A lone tryptophan is the only aromatic residue at this site on bacterial 7,8-dihydroneopterin aldolase. The rest is a surface of strands and loops, where charged and polar side chains mix with leucines and a proline.

Target sequence: MRDQPLDEIQIRDLLLRCVIGINDWERDIKQDVLINVTLYADLSAACASDHITDTIDYFTLCERISAHVEGSEHLLVEAMAEHLAGLCLEDPRVVRCRVSVEKPGALRFAQSVGVAIHRSRD

Starting design, a helical minibinder of 65 residues: MSREEIAEEMRRMLRRYARKVEGEEERRRRVQVLILILRRRLARRGYPISREEAIRILREKGVIR

The two are predicted to dock like this:
């Protein structure tokens, strides 16, 4: 009855560099990737307690995202996004996530190209 | 939001993300990415501007050439 939309944790505009893309010339260079993540969860316990153990450790998640991306050589942004969504869902308190991975400046006629995927626990 | 505030936000991003970047072409690409991020931040705050207007402001303020 008092159903509320889930709360959000946002990692906005995480700018990283990695090897990404299917073209031969892409396999030897690092490109900018722009990452946006939203975690959907109930944050009421943390909001009430002001206690770090009652919230999702999004600092560590951001570090893990950065480490994976910077060490990765994905062919497809879809595959990168899928891996990042898996990281997002490791904390069982995360109900859903939205992961956006973009290659800014990869196309001359567009500001960026990329994907946004939605994944939920069920 | 003033033109000077816009310029200062870009200056902060340049300091953070555009440290000694190898090559003029690589720096130019990074600047274009930061302009995209700037425009998205401004739009979220209710101040959308075009890419061309962003470039005009940043050139006027001496932030980019």
């Amino acid at each position: 009855m008092r159903d509320q939309p889930l709360d959000e944790i946002q990692i906005r505009d995480l700018l990283l560099r990695c090897v990404i893309g299917i073209n031969d010339w892409e396999r030897d260079i690092k490109q900018d990737v722009l990452i946006n993540v939203t975690l959907y969860a109930d944050l009421s316990a943390a909001c009430a307690s002001d206690h770090i153990t009652d919230t999702i450790d999004y600092f560590t998640l951001c570090e893990r995202i950065s480490a994976h991306v910077e060490g990765s050589e994905h062919l497809l942004v879809e595959a990168m996004a899928e891996h990042l969504a898996g990281l997002c869902l490791e904390d069982p308190r995360v109900v859903r996530c939205r992961v956006s991975v973009e290659k800014p400046g990869a196309l001359r006629f567009a500001q960026s190209v990329g994907v946004a995927i939605h994944r939920s626990r069920d | 939001m003033s033109r000077e505030e816009i310029a200062e936000e870009m200056r902060r991003m340049l300091r953070r993300y555009a440290r000694k970047v190898e090559g003029e072409e690589e720096r130019r690409r990074r600047v274009q990415v930061l302009i995209l991020i700037l425009r998205r931040r401004l739009a979220r705050r209710g101040y959308p501007i075009s890419r061309e207007e962003a470039i005009r402001i940043l050139r006027e303020k001496g932030v980019i050439r």

All structures and outcomes here are computed predictions, untested by experiment. Each round makes substitutions in the template, meaning the best design so far. Residues belong to the binder unless marked as the target's.

## Round 1: L36P and R39W

In helix 2, L36 rests against target Q111 and R39 grazes it. Do L36P and R39W leave affinity intact?

Result: No, predicted affinity drops, and the binder's placement becomes uncertain. Proline may disrupt the helix, though its effect cannot be separated from the tryptophan's.

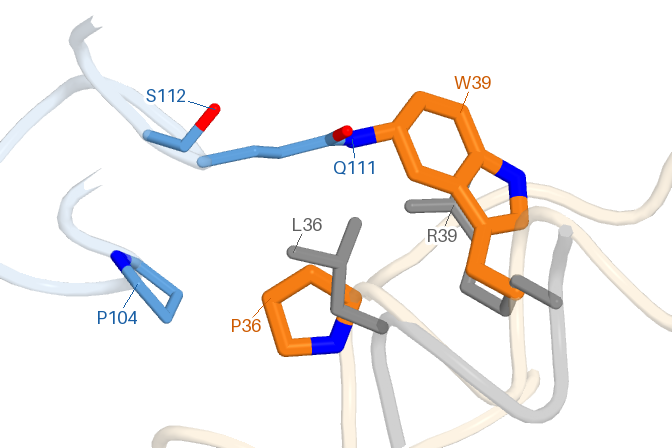
L36P and R39W by target P104, Q111 and S112, with old side chains gray, new ones orange and target residues blue. Here and below, any dashes link polar atoms that lie close in one sampled model; only those that persist from model to model count as bonds in the text.

## Round 2: L14R

L14, in helix 1, makes no lasting contact with the target. Where does L14R stand relative to the template?

Result: Behind it in predicted binding, with no reliable docking position. Target contacts do not explain this; the charge may disturb the binder's own packing.

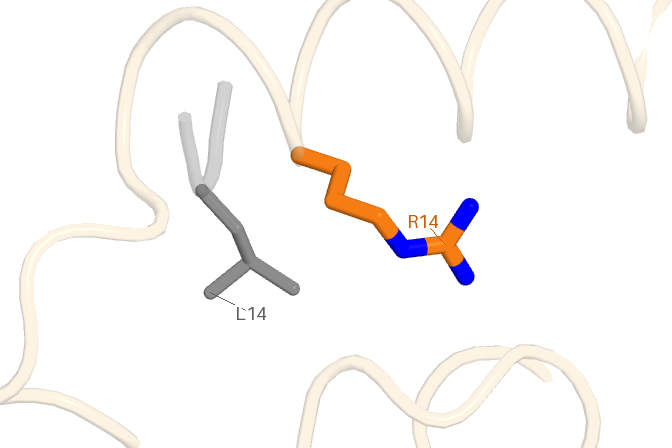
L14R laid onto the template's pose, with no target residue near enough to draw.

## Round 3: R30N and R40K

In helix 2, R30 lies against target L15 and forms a salt bridge with target D32, close to the like-charged target R17. R40 pairs with target E102. What do R30N and R40K do to affinity?

Result: They lower predicted affinity sharply, leaving no well-defined complex. Asparagine loses charge and reach, while lysine keeps the charge on a smaller head group, so either salt bridge could suffer.

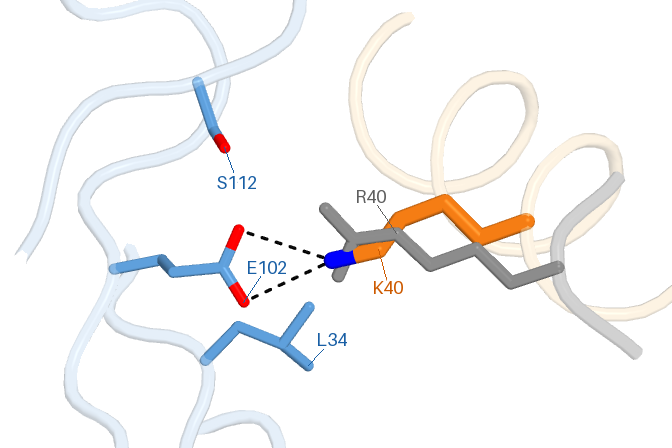
R40K beside target L34, E102 and S112.

## Round 4: L36I

L36 leans on target Q111. Does L36I undermine what the template does well?

Result: No, it is predicted to keep pace, and is not carried forward. I36 touches target P104 and Q111, and Y17 gains a hydrogen bond to the backbone of target D13, while I37 and R44 lose their contacts with that aspartate. The gains and losses may cancel.

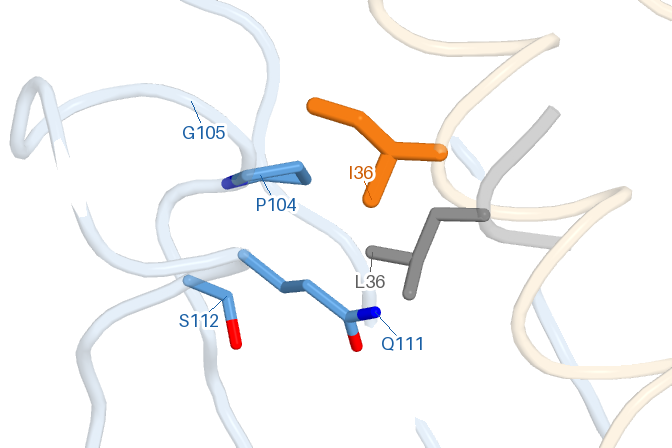
L36I among target P104, G105, Q111 and S112.

## Round 5: R40Y and R51H

R40 bridges to target E102, and R51, in helix 3, brushes target Q111. Does affinity survive R40Y and R51H?

Result: No, predicted affinity falls steeply, and the binder finds no clear seat. Tyrosine cannot form the salt bridge, a plausible cause, although R51H may contribute.

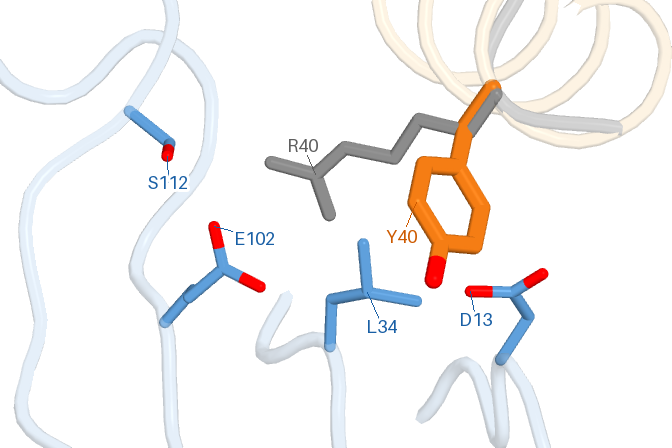
R40Y overlaid on the template's pose, near target D13, L34, E102 and S112.

## Round 6: V33A

V33, in helix 2, sits against target L15 and P104. Where does V33A stand against the template?

Result: Ahead in predicted binding, so it becomes the template. A33 keeps both contacts. R29 and R39 gain hydrogen bonds to target Q31 and Q111 respectively, while R30 leaves target L15. Alanine is smaller and favors helices more than valine does, which may let helix 2 settle better.

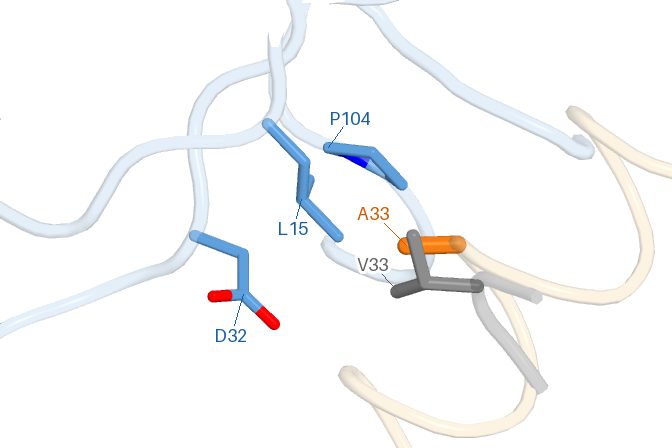
V33A next to target L15, D32 and P104.

## Round 7: R28A and L36N

R28, in helix 2, skims target G105, and L36 meets target Q111. What do R28A and L36N do to affinity?

Result: They greatly lower predicted affinity, and the binding mode is unresolved. Polar asparagine may suit this spot less than leucine or isoleucine, but losing R28 could also matter.

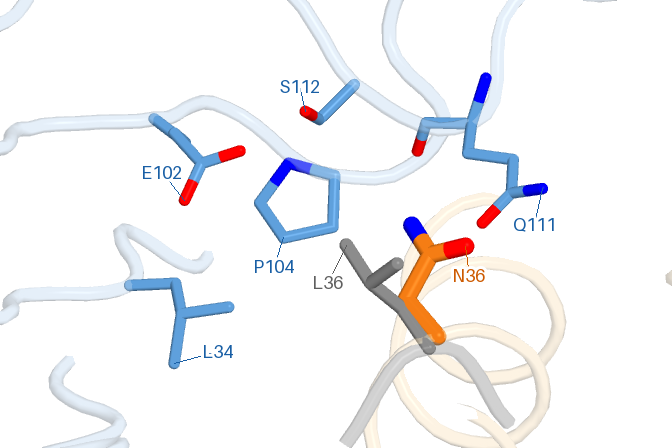
L36N laid onto the template's pose, by target L34, P104 and Q111.

## Round 8: Y17I

From a loop, Y17 lies against target L15. Does Y17I undermine the template?

Result: Yes, predicted binding suffers badly, with no dependable placement. Isoleucine is hydrophobic too, so the position seems to need the reach or flat face of the ring.

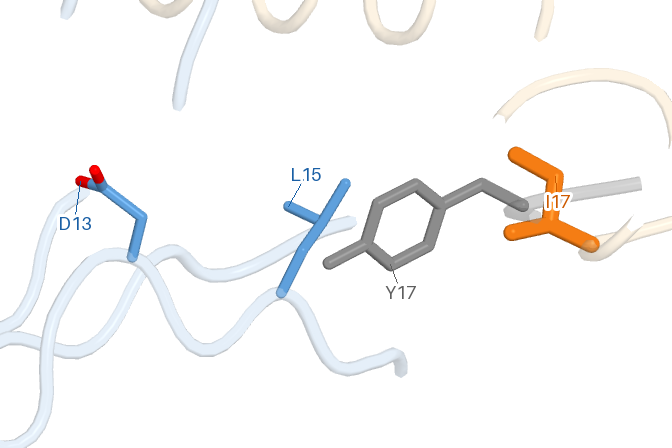
Y17I superimposed on the template's pose, near target D13 and L15.

## Round 9: E26D and Q32A

In helix 2, E26 forms a salt bridge with target R17, and Q32 just reaches target G105. Do E26D and Q32A leave affinity as it is?

Result: No, predicted affinity actually increases, and both join the template. D26 keeps the bridge, A32 lightly touches target P104 and G105, and R29 gains contact with target A106. Shorter side chains may allow a snugger fit, though neither substitution can be credited alone.

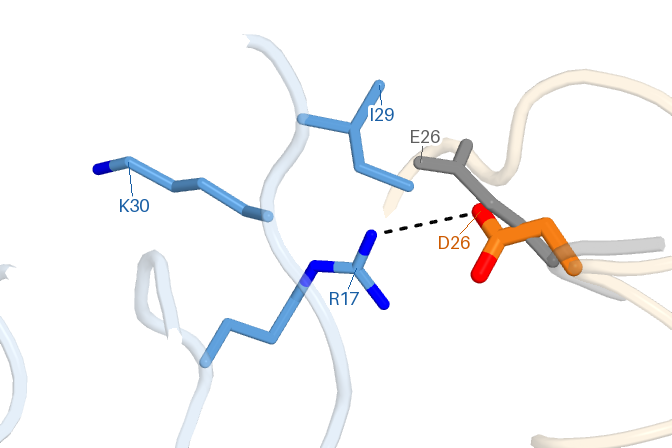
E26D with target R17, I29 and K30.

## Round 10: R39P

R39 hydrogen-bonds to target Q111. How does R39P compare with the template?

Result: It falls behind in predicted binding. P39 has no stable target contact, although A32 and L36 now press on target P104. The lost hydrogen bond and proline's strain on the helix are both likely costs.

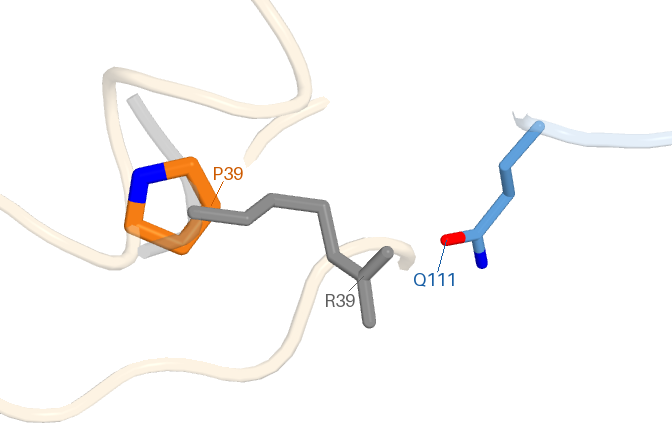
R39P beside target Q111.

## Round 11: E25H and R44E

In helix 2, E25 grazes target G105. R44 pairs with target D13 while lying against the positive target R12. What do E25H and R44E do to affinity?

Result: They lower predicted affinity. E44 bridges to target R12, and target D13 gains a salt bridge from R41 and a hydrogen bond to its backbone from Y17. However, H25 makes no lasting contact, and R28 loses its hydrogen bond to the backbone of target G105. These mixed changes do not clearly explain the decline.

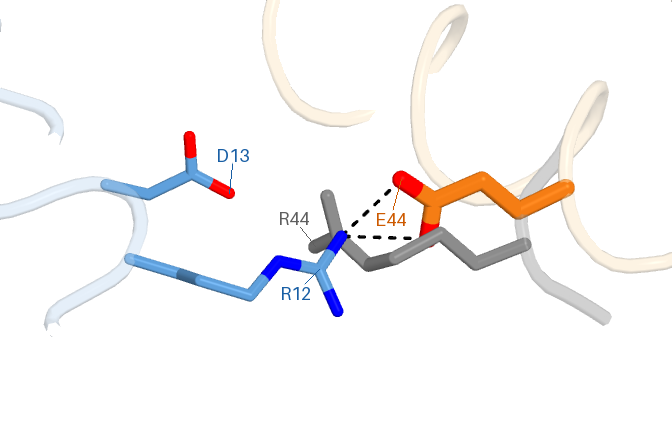
R44E near target R12 and D13.

## Round 12: R29Y

R29, in helix 2, hydrogen-bonds to target Q31 and lies along target G105 and A106. Does R29Y undermine the template?

Result: Yes, predicted binding is far weaker. Y29 only brushes target D32 and G105, and R28 loses its bond to the backbone of target G105. A rigid ring probably cannot follow this loop as the flexible arginine does.

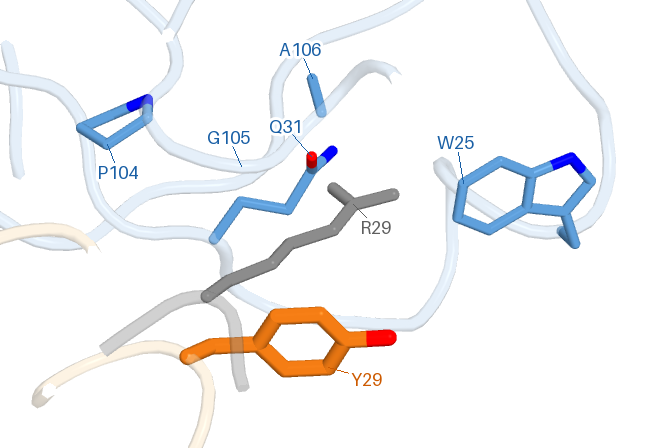
R29Y among target W25, Q31, G105 and A106.

## Round 13: R30V and A33F

R30 touches and pairs with target D32, near target R17, while A33 nestles against target L15 and P104. Do R30V and A33F leave affinity intact?

Result: No, predicted affinity plunges, and no convincing complex emerges. Valine cannot make the salt bridge, and phenylalanine probably crowds a spot where alanine outperforms valine. Either could be responsible.

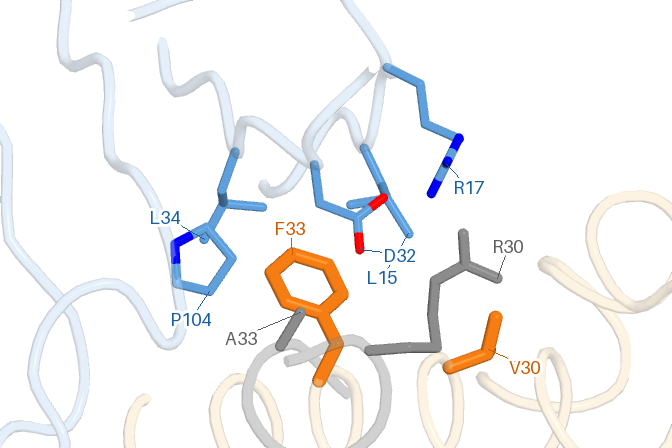
A33F and R30V with target L15, R17, D32 and P104.

## Round 14: R30M

R30 bridges to target D32 despite the nearby positive charge of target R17. Where does R30M stand relative to the template?

Result: Behind it in predicted binding. M30 hardly reaches target D32, which pairs with R19 instead, and R29 comes away from target G105 and A106. Methionine keeps much of arginine's length, suggesting that the charge matters here.

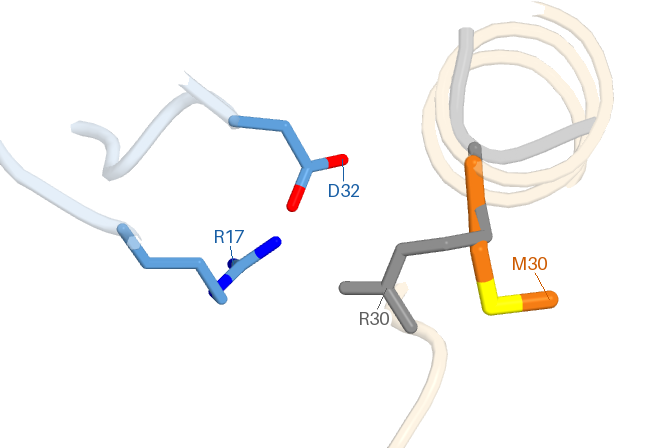
R30M by target R17 and D32.

## Round 15: Y17E and R40Y

Y17 rests on target L15, and R40 now bridges to target D13 and E102. What do Y17E and R40Y do to affinity?

Result: They lower predicted affinity drastically, leaving the binder's position in doubt. Glutamate is a poor partner for leucine, and tyrosine offers the acids no positive charge, so both may hurt.

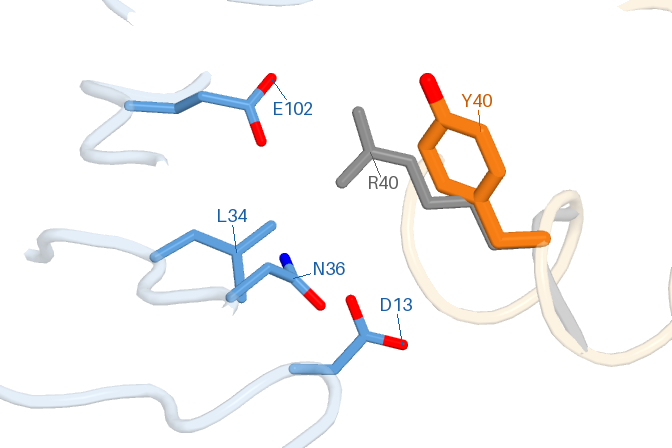
R40Y laid onto the template's pose, near target D13, L34, N36 and E102.

## Round 16: R29K and I37K

R29 engages target Q31, G105 and A106. Further along helix 2, I37 sits against target D13, L15 and L34. Do R29K and I37K undermine the template?

Result: Yes, predicted binding deteriorates severely, with no trustworthy arrangement of the two chains. K37 would bring charge onto two leucines, and K29 may not reproduce arginine's hydrogen bonding; their shares are unknown.

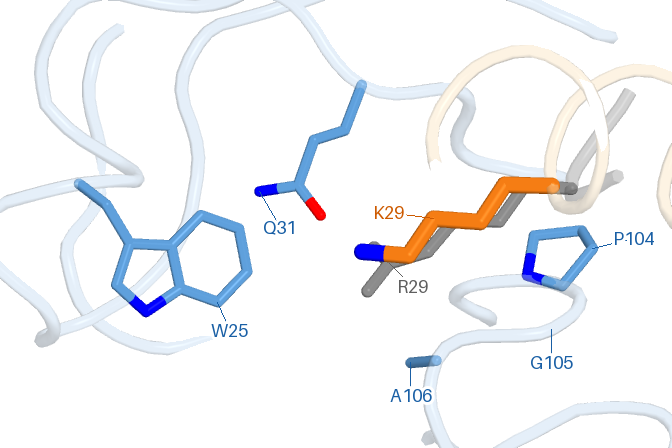
R29K amid target W25, Q31, G105 and A106.

## Round 17: K20G and L36I

K20, in the loop, has no consistent target contact, and L36 now lies against target L34. Do K20G and L36I leave affinity unchanged?

Result: No, predicted affinity rises, and both enter the template. The G20 backbone hydrogen-bonds to target R17, and I36 contacts target L34 and Q111, while R29 leaves target A106. Glycine may free the loop to approach the target. L36I is about neutral in the earlier template, which hints at K20G without isolating it.

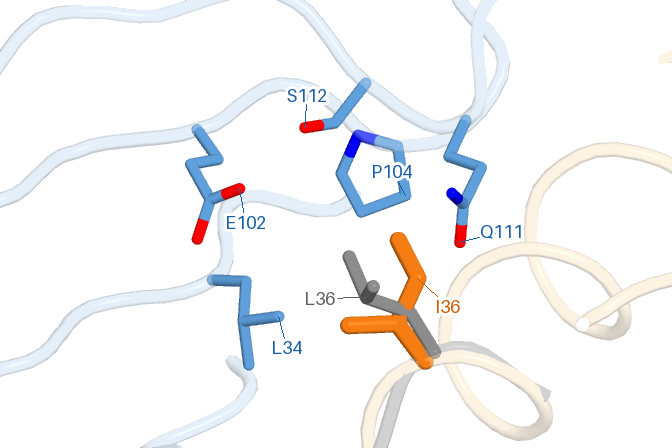
L36I surrounded by target L34, E102, P104 and Q111.

## Round 18: Y17M and G20Q

Y17 leans on target L15, and the G20 backbone bonds to target R17. Where does the variant with Y17M and G20Q stand?

Result: Far behind the template in predicted binding. M17 keeps no steady hold on the target and Q20 merely grazes target R17, although I36 gains target P104. Weakening both loop contacts is the likely cause.

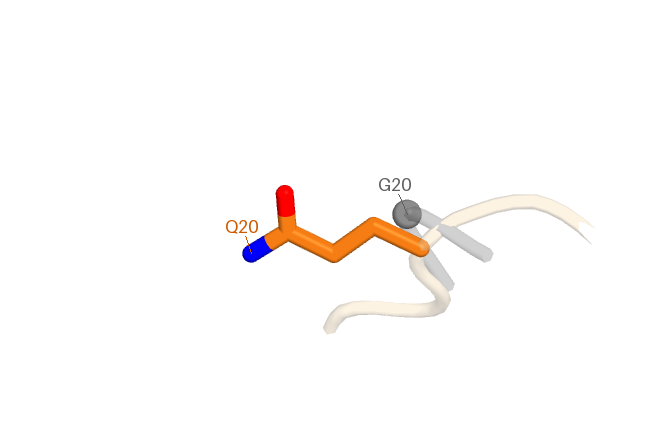
G20Q, with no target residue close enough to show.

## What the target favors

The best design is the template from round 17. It carries K20G, E26D, Q32A, V33A and L36I, and is predicted to bind far better than the starting design, with a confidently modelled interface.

Final sequence: MSREEIAEEMRRMLRRYARGVEGEEDRRRRVAALIIILRRRLARRGYPISREEAIRILREKGVIR

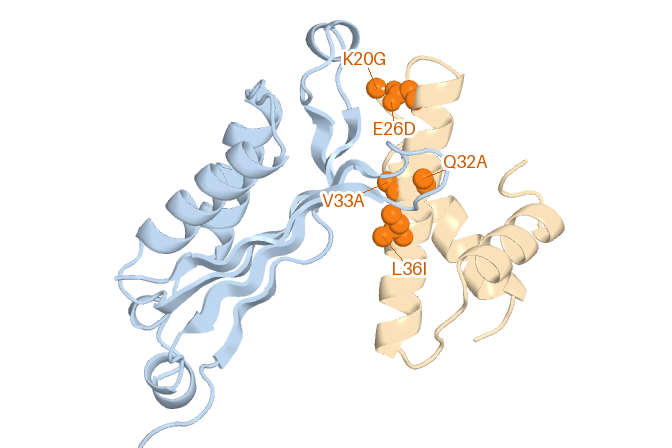
The final complex, with the target pale blue, the binder pale orange and side chains that differ from the start as orange spheres.

The predictions favor a helix with a compact hydrophobic center: a small alanine at 33 against target L15 and P104, leucine or isoleucine at 36, and isoleucine at 37 over target L15 and L34. In the neighboring loop, they favor tyrosine at 17 against target L15 and, less certainly, glycine at 20.

Around this center they favor complementary charges, with an acid at 26 for target R17, arginine at 30 for target D32, and arginine at 40 for target D13 and E102. Arginines at 29 and 39 supply hydrogen bonds to target Q31 and Q111.

Single substitutions argue against isoleucine at 17, tyrosine at 29, methionine at 30, proline at 39 and arginine at 14. Paired substitutions suggest, more tentatively, avoiding bulk at 33, proline or asparagine at 36, charge at 37 and any loss of R40.